# Designing a minibinder against the bacterial flagellar protein FlgN

Target sequence: MAKTTQDLQATWWEWLSMSERLLTALHRQTVALTLRKVEKIEEIQTDLDDLMDKMQELDDKAAALARGLAEELGVEPSLRSLVNVLEKAEAQQVQALANRVVVVGRNLQAVIDKNQALIASELDFINGTAAILVREAQAQTPGYGPAKSNSRSLAMDQAA

Starting binder: MSSWEKNAALIEKIEEMIEELEEALDDDDDDDNDEIEEILRLLEVLLHQLLMIRKILEYFRAIARQGLGFFDDLIEEFEEDDDDDDDD

Modelled complex:
């Protein structure tokens, strides 16, 4: 059995490549949120859909390779179980790859949390204006006639 | 609150705001309708961005459930509810 984990590691390298492109797409989402570039949203959405499909294919392939290898070696199909029975040099290669996967995961979650916080902040600002507009439309009471809101600001222009 | 719970709460809030604004549209008030429609466009953009995030979160949650426990540490990064994560 030459190259016990070679195909598995190659599949994980492809996964890492797709995940770095996913991270880039999330950074583009941050920019689109900041600059309100609506036309970029569809471009980002298409890229995300393609990347997620490819990553799912690579995950399925890696899972099949890992399960086959674990069966051959008589261990559970897990990183810990495989590393414990691999030759030292190969185990070190697999562990280095796993460390890279963890770093990418941490980066992805950090950007996701940032983008959701940006969206939440924008919603808090919009909510005040939306509530006023809903109240004015529902009431339709002509006590003064339509009042222009001076609270609308340039901050809304930066929401997207 | 986990990233999934935050995502779901934001989507629900946006959908409620959109529903209220769409009900506030009226043929008799063109100026208010223009402002409402502007806000509706912005809310739709934000909703699409949250739905993109949801796809990513669901993907990584699905990996954890399908037994890709090969990357136990990655799974723990995306299932953060508290500080139960293993320190590597």
């Amino acid at each position: 059995m030459a190259k016990t984990t070679q195909d598995l590691q190659a599949t994980w390298w492809e996964w890492l490549s797709m995940s770095e492109r996913l991270l880039t797409a999330l950074h583009r989402q941050t920019v689109a949120l900041t600059l309100r570039k609506v036309e970029k949203i569809e471009e980002i959405q298409t890229d995300l859909d393609d990347l997620m499909d490819k990553m799912q294919e690579l995950d399925d392939k890696a899972a099949a390779l890992a399960r086959g290898l674990a069966e051959e070696l008589g261990v559970e199909p897990s990183l810990r179980s495989l590393v414990n029975v691999l030759e030292k040099a190969e185990a070190q290669q697999v562990q280095a790859l796993a460390n890279r996967v963890v770093v990418v995961g941490r980066n992805l979650q950090a950007v996701i949390d940032k983008n959701q916080a940006l969206i939440a902040s924008e919603l808090d600002f919009i909510n005040g204006t939306a509530a006023i507009l809903v109240r004015e439309a529902q009431a339709q009471t002509p006590g003064y006639g339509p009042a222009k809101s001076n609270s609308r600001s340039l901050a809304m222009d930066q929401a997207a | 609150m986990s990233s999934w719970e935050k995502n779901a709460a934001l989507i629900e809030k946006i959908e409620e705001m959109i529903e209220e604004l769409e009900e506030a549209l009226d043929d008799d008030d063109d100026d208010d309708n223009d402002e409402i429609e502007e806000i509706l466009r912005l809310l739709e953009v934000l909703l699409h961005q949250l739905l993109m995030i949801r796809k990513i979160l669901e993907y990584f949650r699905a990996i954890a459930r399908q037994g890709l426990g090969f990357f136990d540490d990655l799974i723990e990064e995306f299932e953060e509810d508290d500080d139960d994560d293993d320190d590597d």

All complexes described here are computer models, and every binding outcome is a prediction drawn from them rather than a measurement.

## Step 1: Phe71→Thr/Glu77→Arg

Predicted affinity holds level, and the starting binder remains the template. Binder Phe71, in a loop, lies against target Trp12 and Val101, while Glu77 in helix 3 forms a salt bridge with target Arg106. Neither replacement keeps a lasting contact, so these interactions appear dispensable.

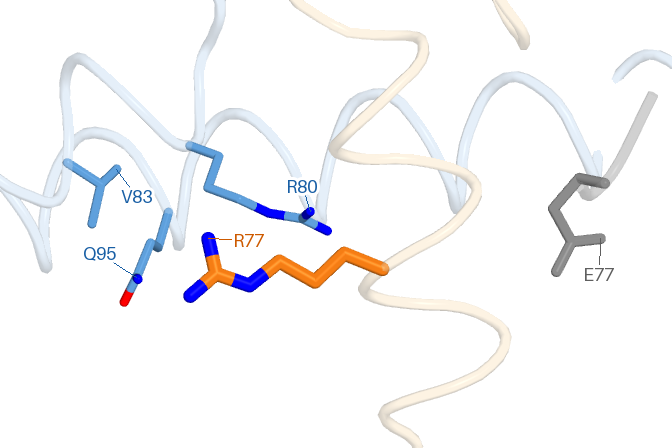
Glu77→Arg near target Arg80, Val83 and Gln95, with the old binder overlaid on the new pose (old side chain gray, new orange, target residues blue). Only one of the repeated predictions is pictured each time, with dashes for its possible hydrogen bonds; the text follows the consensus of the predictions, so the two can differ.

## Step 2: Lys55→Arg/Gly67→Arg

These helix 2 mutations bring a predicted gain and become the template. Binder Lys55 pairs with target Asp49; arginine also reaches Asp53 and rests on Met52. Where glycine had no stable contact, binder Arg67 meets target Trp12 and bridges to Asp59 and Asp60. Arginine's broad, positive tip plausibly suits both acidic pairs, although the pose shifts and neither mutation can be credited alone.

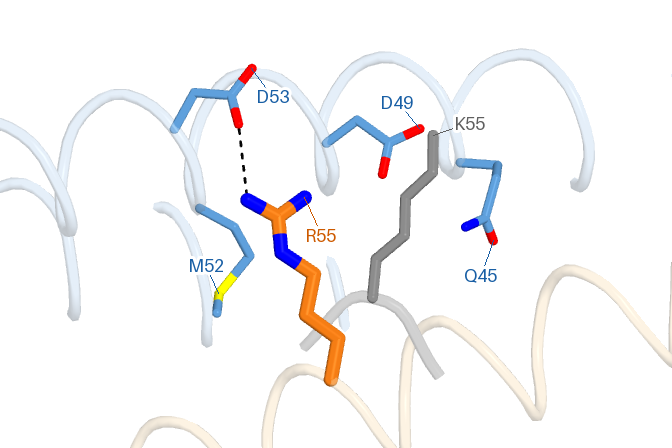
Lys55→Arg with target Gln45, Asp49, Met52 and Asp53.

## Step 3: Asp31→Trp/Leu68→Met/Phe78→Asn

Predicted binding is essentially unchanged, so the template stays. At the end of binder helix 2, Met68 reaches target Trp12, Leu79, Ala98 and Val101, which leucine did not engage. Binder Trp31 and Asn78 find no lasting partner. Packing by binder Ile53 is lost, possibly offsetting the new hydrophobic contacts.

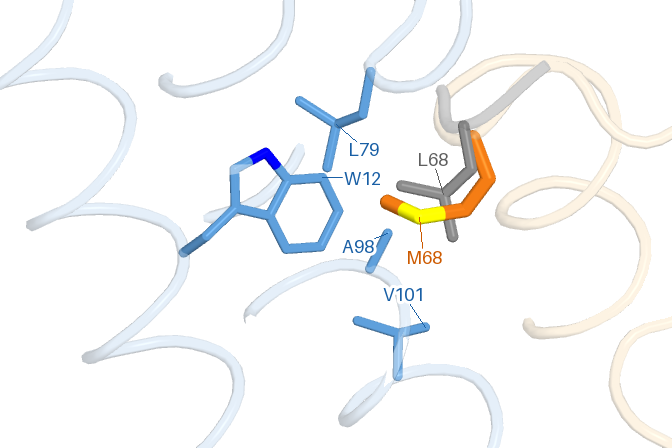
Leu68→Met with target Trp12, Leu79, Ala98 and Val101.

## Step 4: Ile39→Trp/Ile53→Tyr

Predicted affinity falls sharply, and the pair is dropped. In helix 2, binder Ile39 grazes target Ile126, Thr129 and Leu133, and Ile53 sits against target Ile112 and Gln116. The mutant docks differently, with Trp39 near target Glu136 and Ala137, and Tyr53 against target Leu33 and Glu122. One or both rings may be too bulky for the original fit.

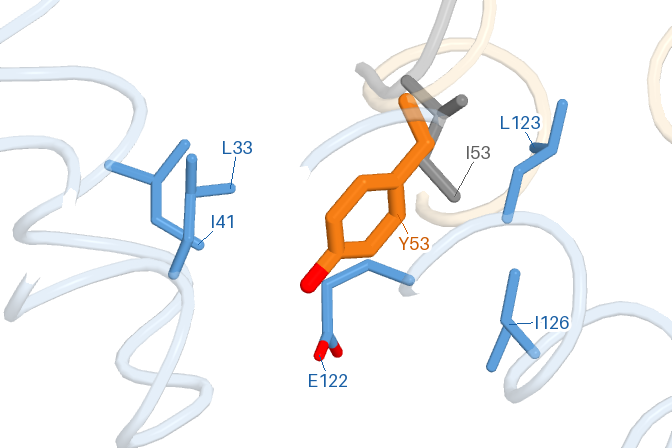
Ile53→Tyr with target Leu33, Ile41 and Glu122, the old binder overlaid on the new pose.

## Step 5: Leu21→Phe/Arg67→Gln/Leu68→Ile

There is no clear predicted gain or loss, and the template stands. In helix 1, binder Phe21 adds target Ile126 to leucine's contact with Ala130. Binder Gln67 trades its salt bridges for a hydrogen bond to target Asp59, and Ile68 only skims the surface. The charge at binder position 67 seems nonessential, unless the other changes compensate.

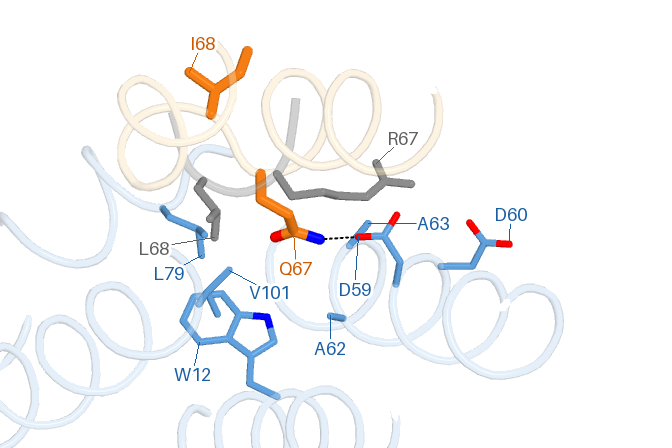
Arg67→Gln/Leu68→Ile with target Trp12, Asp59, Asp60 and Leu79.

## Step 6: Glu20→Ile/Gln49→Ala

The predicted outcome is a tie, leaving the template in place. Binder Gln49, midway along helix 2, contacts target Gln29, Leu33 and Ile119, whereas alanine hardly reaches the target. Binder Ile20 in helix 1 merely brushes target Val134. Glutamine's packing evidently can be spared here.

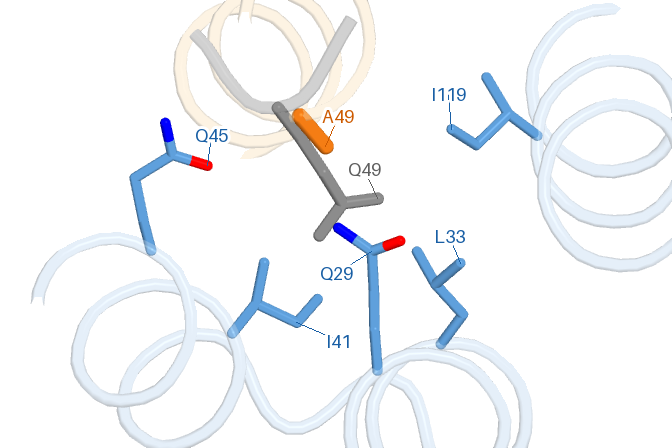
Gln49→Ala with target Gln29, Leu33, Ile41, Gln45 and Ile119.

## Step 7: Leu43→Ile/Phe60→Asn

A large predicted loss rules out these helix 2 mutations. Binder Phe60 fills a hydrophobic site formed by target Trp15, Met55, Val104, Gly105 and Leu108, and small, polar asparagine gives it up. Binder position 43 also loses target Ile126 as the pose shifts. Either loss of nonpolar packing could be responsible.

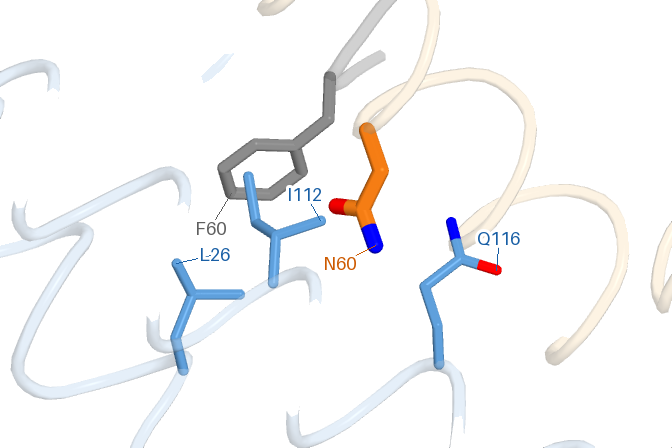
Phe60→Asn with target Leu26, Ile112 and Gln116, the old binder overlaid on the new pose.

## Step 8: Glu35→Phe/Tyr59→Phe/Leu68→Ala

Predicted affinity stays about the same, and the template is retained. In helix 2, binder Phe59 loses tyrosine's hydrogen bonds but keeps its packing against target Trp15, Met52, Met55, Gln56 and Asp59. The ring therefore seems more important than the hydroxyl. Binder Phe35 adds target Thr129 to its contact with Leu133, and Ala68 remains unengaged.

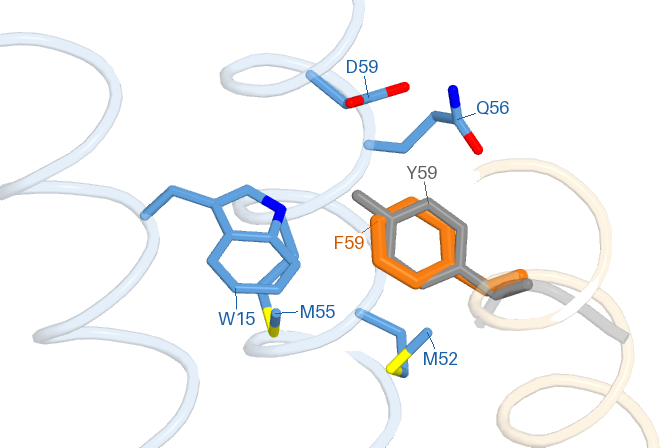
Tyr59→Phe with target Trp15, Met52, Met55, Gln56 and Asp59.

## Step 9: Met52→His/Arg55→Gln

This helix 2 pair gives a predicted loss and is set aside. Binder His52 keeps methionine's contacts with target Gln45 and Leu48 and hydrogen-bonds to Asp49. Neutral Gln55, however, forfeits the salt bridges to target Asp49 and Asp53. Lost charge pairing is a likely cause, though histidine and a shifted pose may contribute.

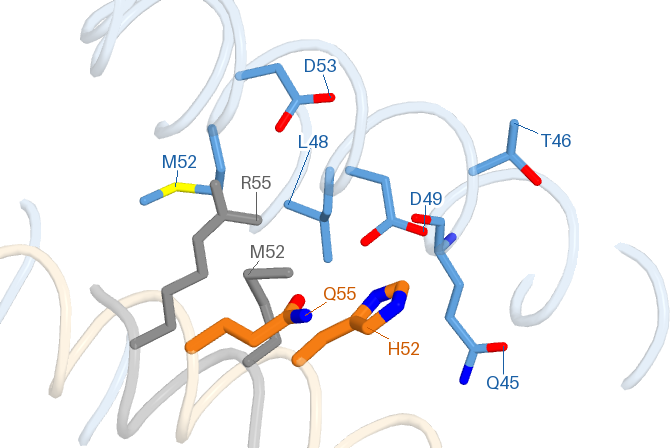
Met52→His/Arg55→Gln with target Gln45, Leu48, Asp49, Met52 and Asp53.

## Step 10: Leu10→Tyr/Ile63→Val

Predicted affinity falls, so neither mutation is kept. Binder Leu10 in helix 1 spans target Gln116 and Ala120, but tyrosine retains only Ala120. In helix 2, Val63 touches target Asp59 as isoleucine did. Binder Val45 and Ile53 also lose some packing, suggesting a generally looser fit.

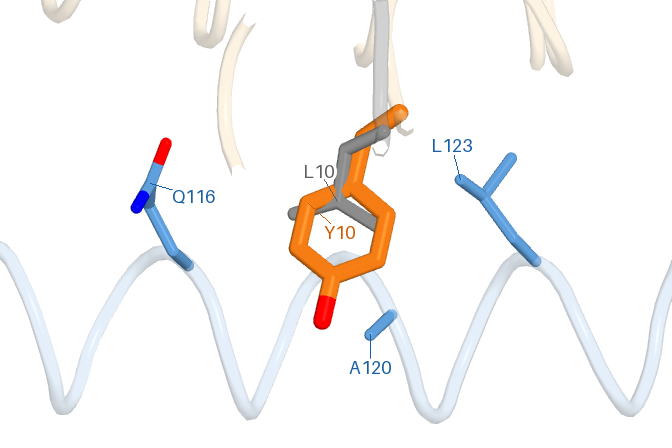
Leu10→Tyr with target Gln116, Ala120 and Leu123.

## Step 11: Ile36→Leu/Leu46→Pro/Phe70→Leu

The result is a steep predicted loss, and the template is unchanged. Proline replaces binder Leu46, which lies against target Glu122. Lacking a backbone NH, it probably distorts helix 2, and neighboring Leu42 and Val45 lose contacts. Binder position 36 moves from target Leu133 to Thr141, and loop position 70 releases target Leu79, so proline may not be the only cause.

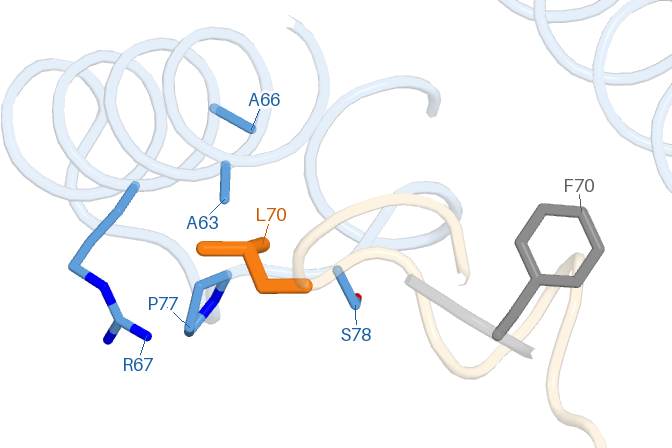
Phe70→Leu with target Ala63, Ala66, Pro77 and Ser78, the old binder overlaid on the new pose.

## Step 12: Asp29→Asn/Phe70→Trp/Leu74→Glu

Predicted affinity rises, and this design becomes the template. In helix 3, binder Glu74 forms a salt bridge with target Arg80, where leucine had no stable partner. Loop position 70 moves from target Leu79 to Val102, while Asn29 stays out of contact. As the pose shifts, binder Phe60 leaves target Trp15, Met55 and Leu108 for Val101. The new charge pair and the repacking may both help.

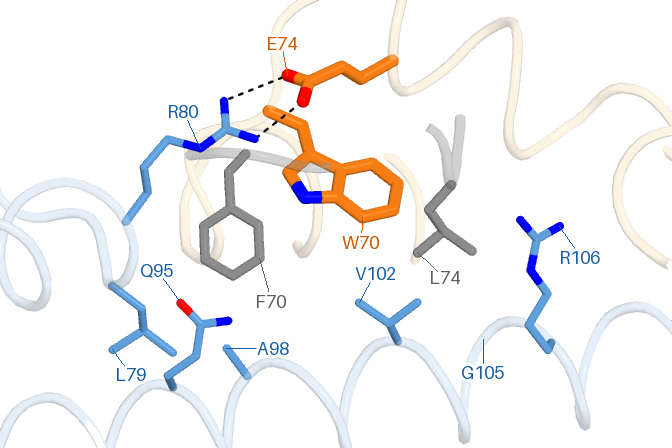
Phe70→Trp/Leu74→Glu with target Leu79, Arg80, Ala98 and Val102.

## Step 13: Asp32→Glu/Leu43→Arg/Glu74→Tyr

Predicted affinity drops heavily, and all three are discarded. Binder Tyr74 exchanges the bridge to target Arg80 for packing on Val102. In helix 2, Arg43 still touches target Ile126 but brings a charge to a nonpolar contact. Binder position 32, previously near like-charged target Glu136, now meets Ala137. The pose shifts, and both the lost bridge and the misplaced charge are plausible costs.

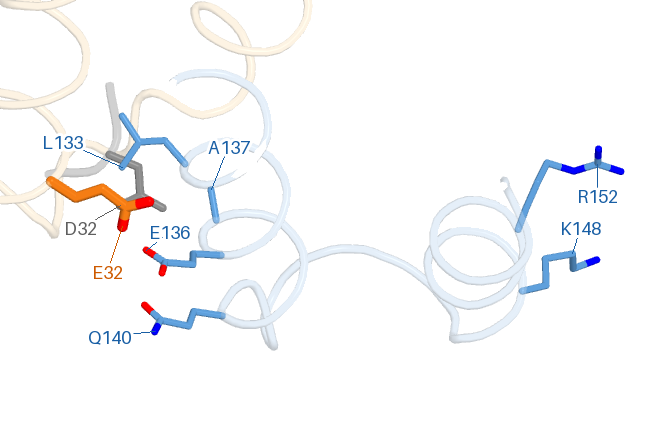
Asp32→Glu with target Leu133, Glu136, Ala137 and Gln140.

## Step 14: Asn7→Ile/Ile36→Phe/Glu74→Met

A predicted loss keeps these out of the template. Binder Ile7 in helix 1 replaces a hydrogen bond to target Gln116 with packing, and Met74 cannot form the bridge to target Arg80. Binder Phe36 contacts target Leu133 just as isoleucine did. The two lost polar interactions are the likelier explanation.

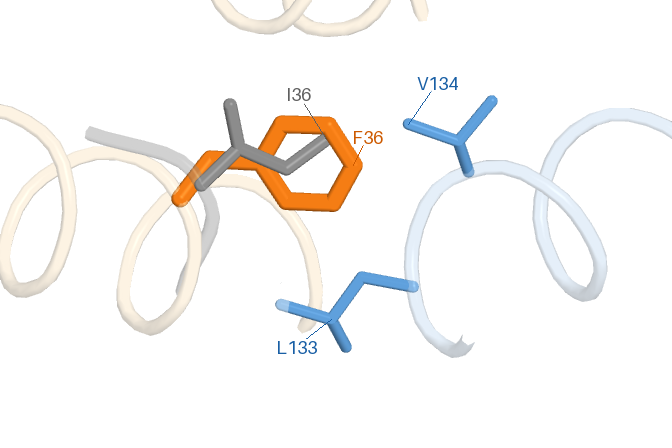
Ile36→Phe with target Leu133 and Val134.

## Step 15: Met17→Leu/Asp31→Glu

Predicted affinity barely moves, and the template stays. Binder Met17 in helix 1 touches target Leu123, Ile126 and Asn127, while leucine keeps only Asn127. Binder position 31 has no lasting contact either way. The contacts do not explain why the reduced packing is tolerated.

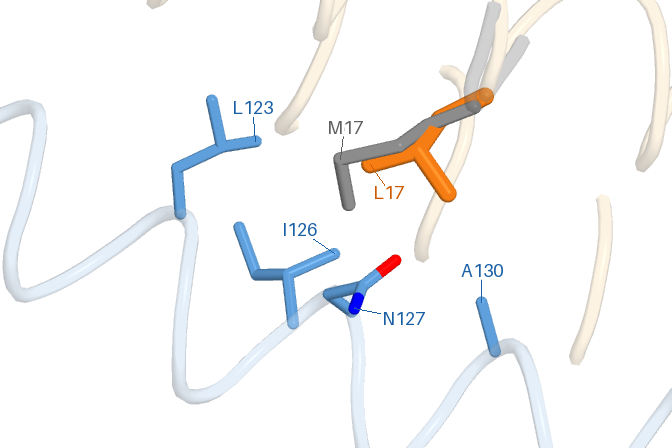
Met17→Leu with target Leu123, Ile126, Asn127 and Ala130.

## What the predictions favor against FlgN

The best design comes from step 12 and carries Asp29→Asn/Lys55→Arg/Gly67→Arg/Phe70→Trp/Leu74→Glu, with higher predicted affinity than the starting binder.

Final binder: MSSWEKNAALIEKIEEMIEELEEALDDDNDDDNDEIEEILRLLEVLLHQLLMIRRILEYFRAIARQRLGWFDDEIEEFEEDDDDDDDD

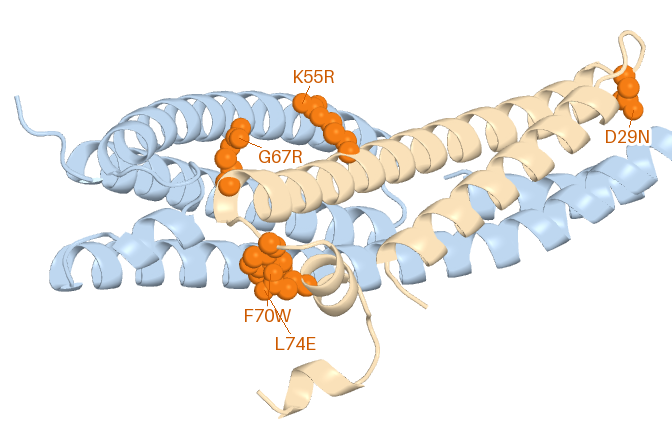
The whole final complex, with the target pale blue, the binder pale orange and side chains that differ from the start as orange spheres.

Because mutations come in groups, preferences at single positions are inferences. The predictions favor an unbroken helix 2 with a hydrophobic face: binder Leu43 on target Ile126, Leu46 on target Ile119 and Glu122, and Ile53 on target Ile112 and Gln116. They also favor aromatic rings at binder positions 59 and 60. From helix 1, Asn7 and Leu10 engage target Gln116.

Charges are favored where they meet opposite partners, especially binder Arg55 with target Asp49 and Asp53, and binder Glu74 with target Arg80. Binder Arg67 complements target Asp59 and Asp60 but appears more replaceable.

The changes to avoid are those accompanying predicted losses: proline within helix 2, bulky rings at binder positions 10, 39 and 53, replacing Leu43, a small polar residue at 60, and removing the charge from Arg55 or Glu74.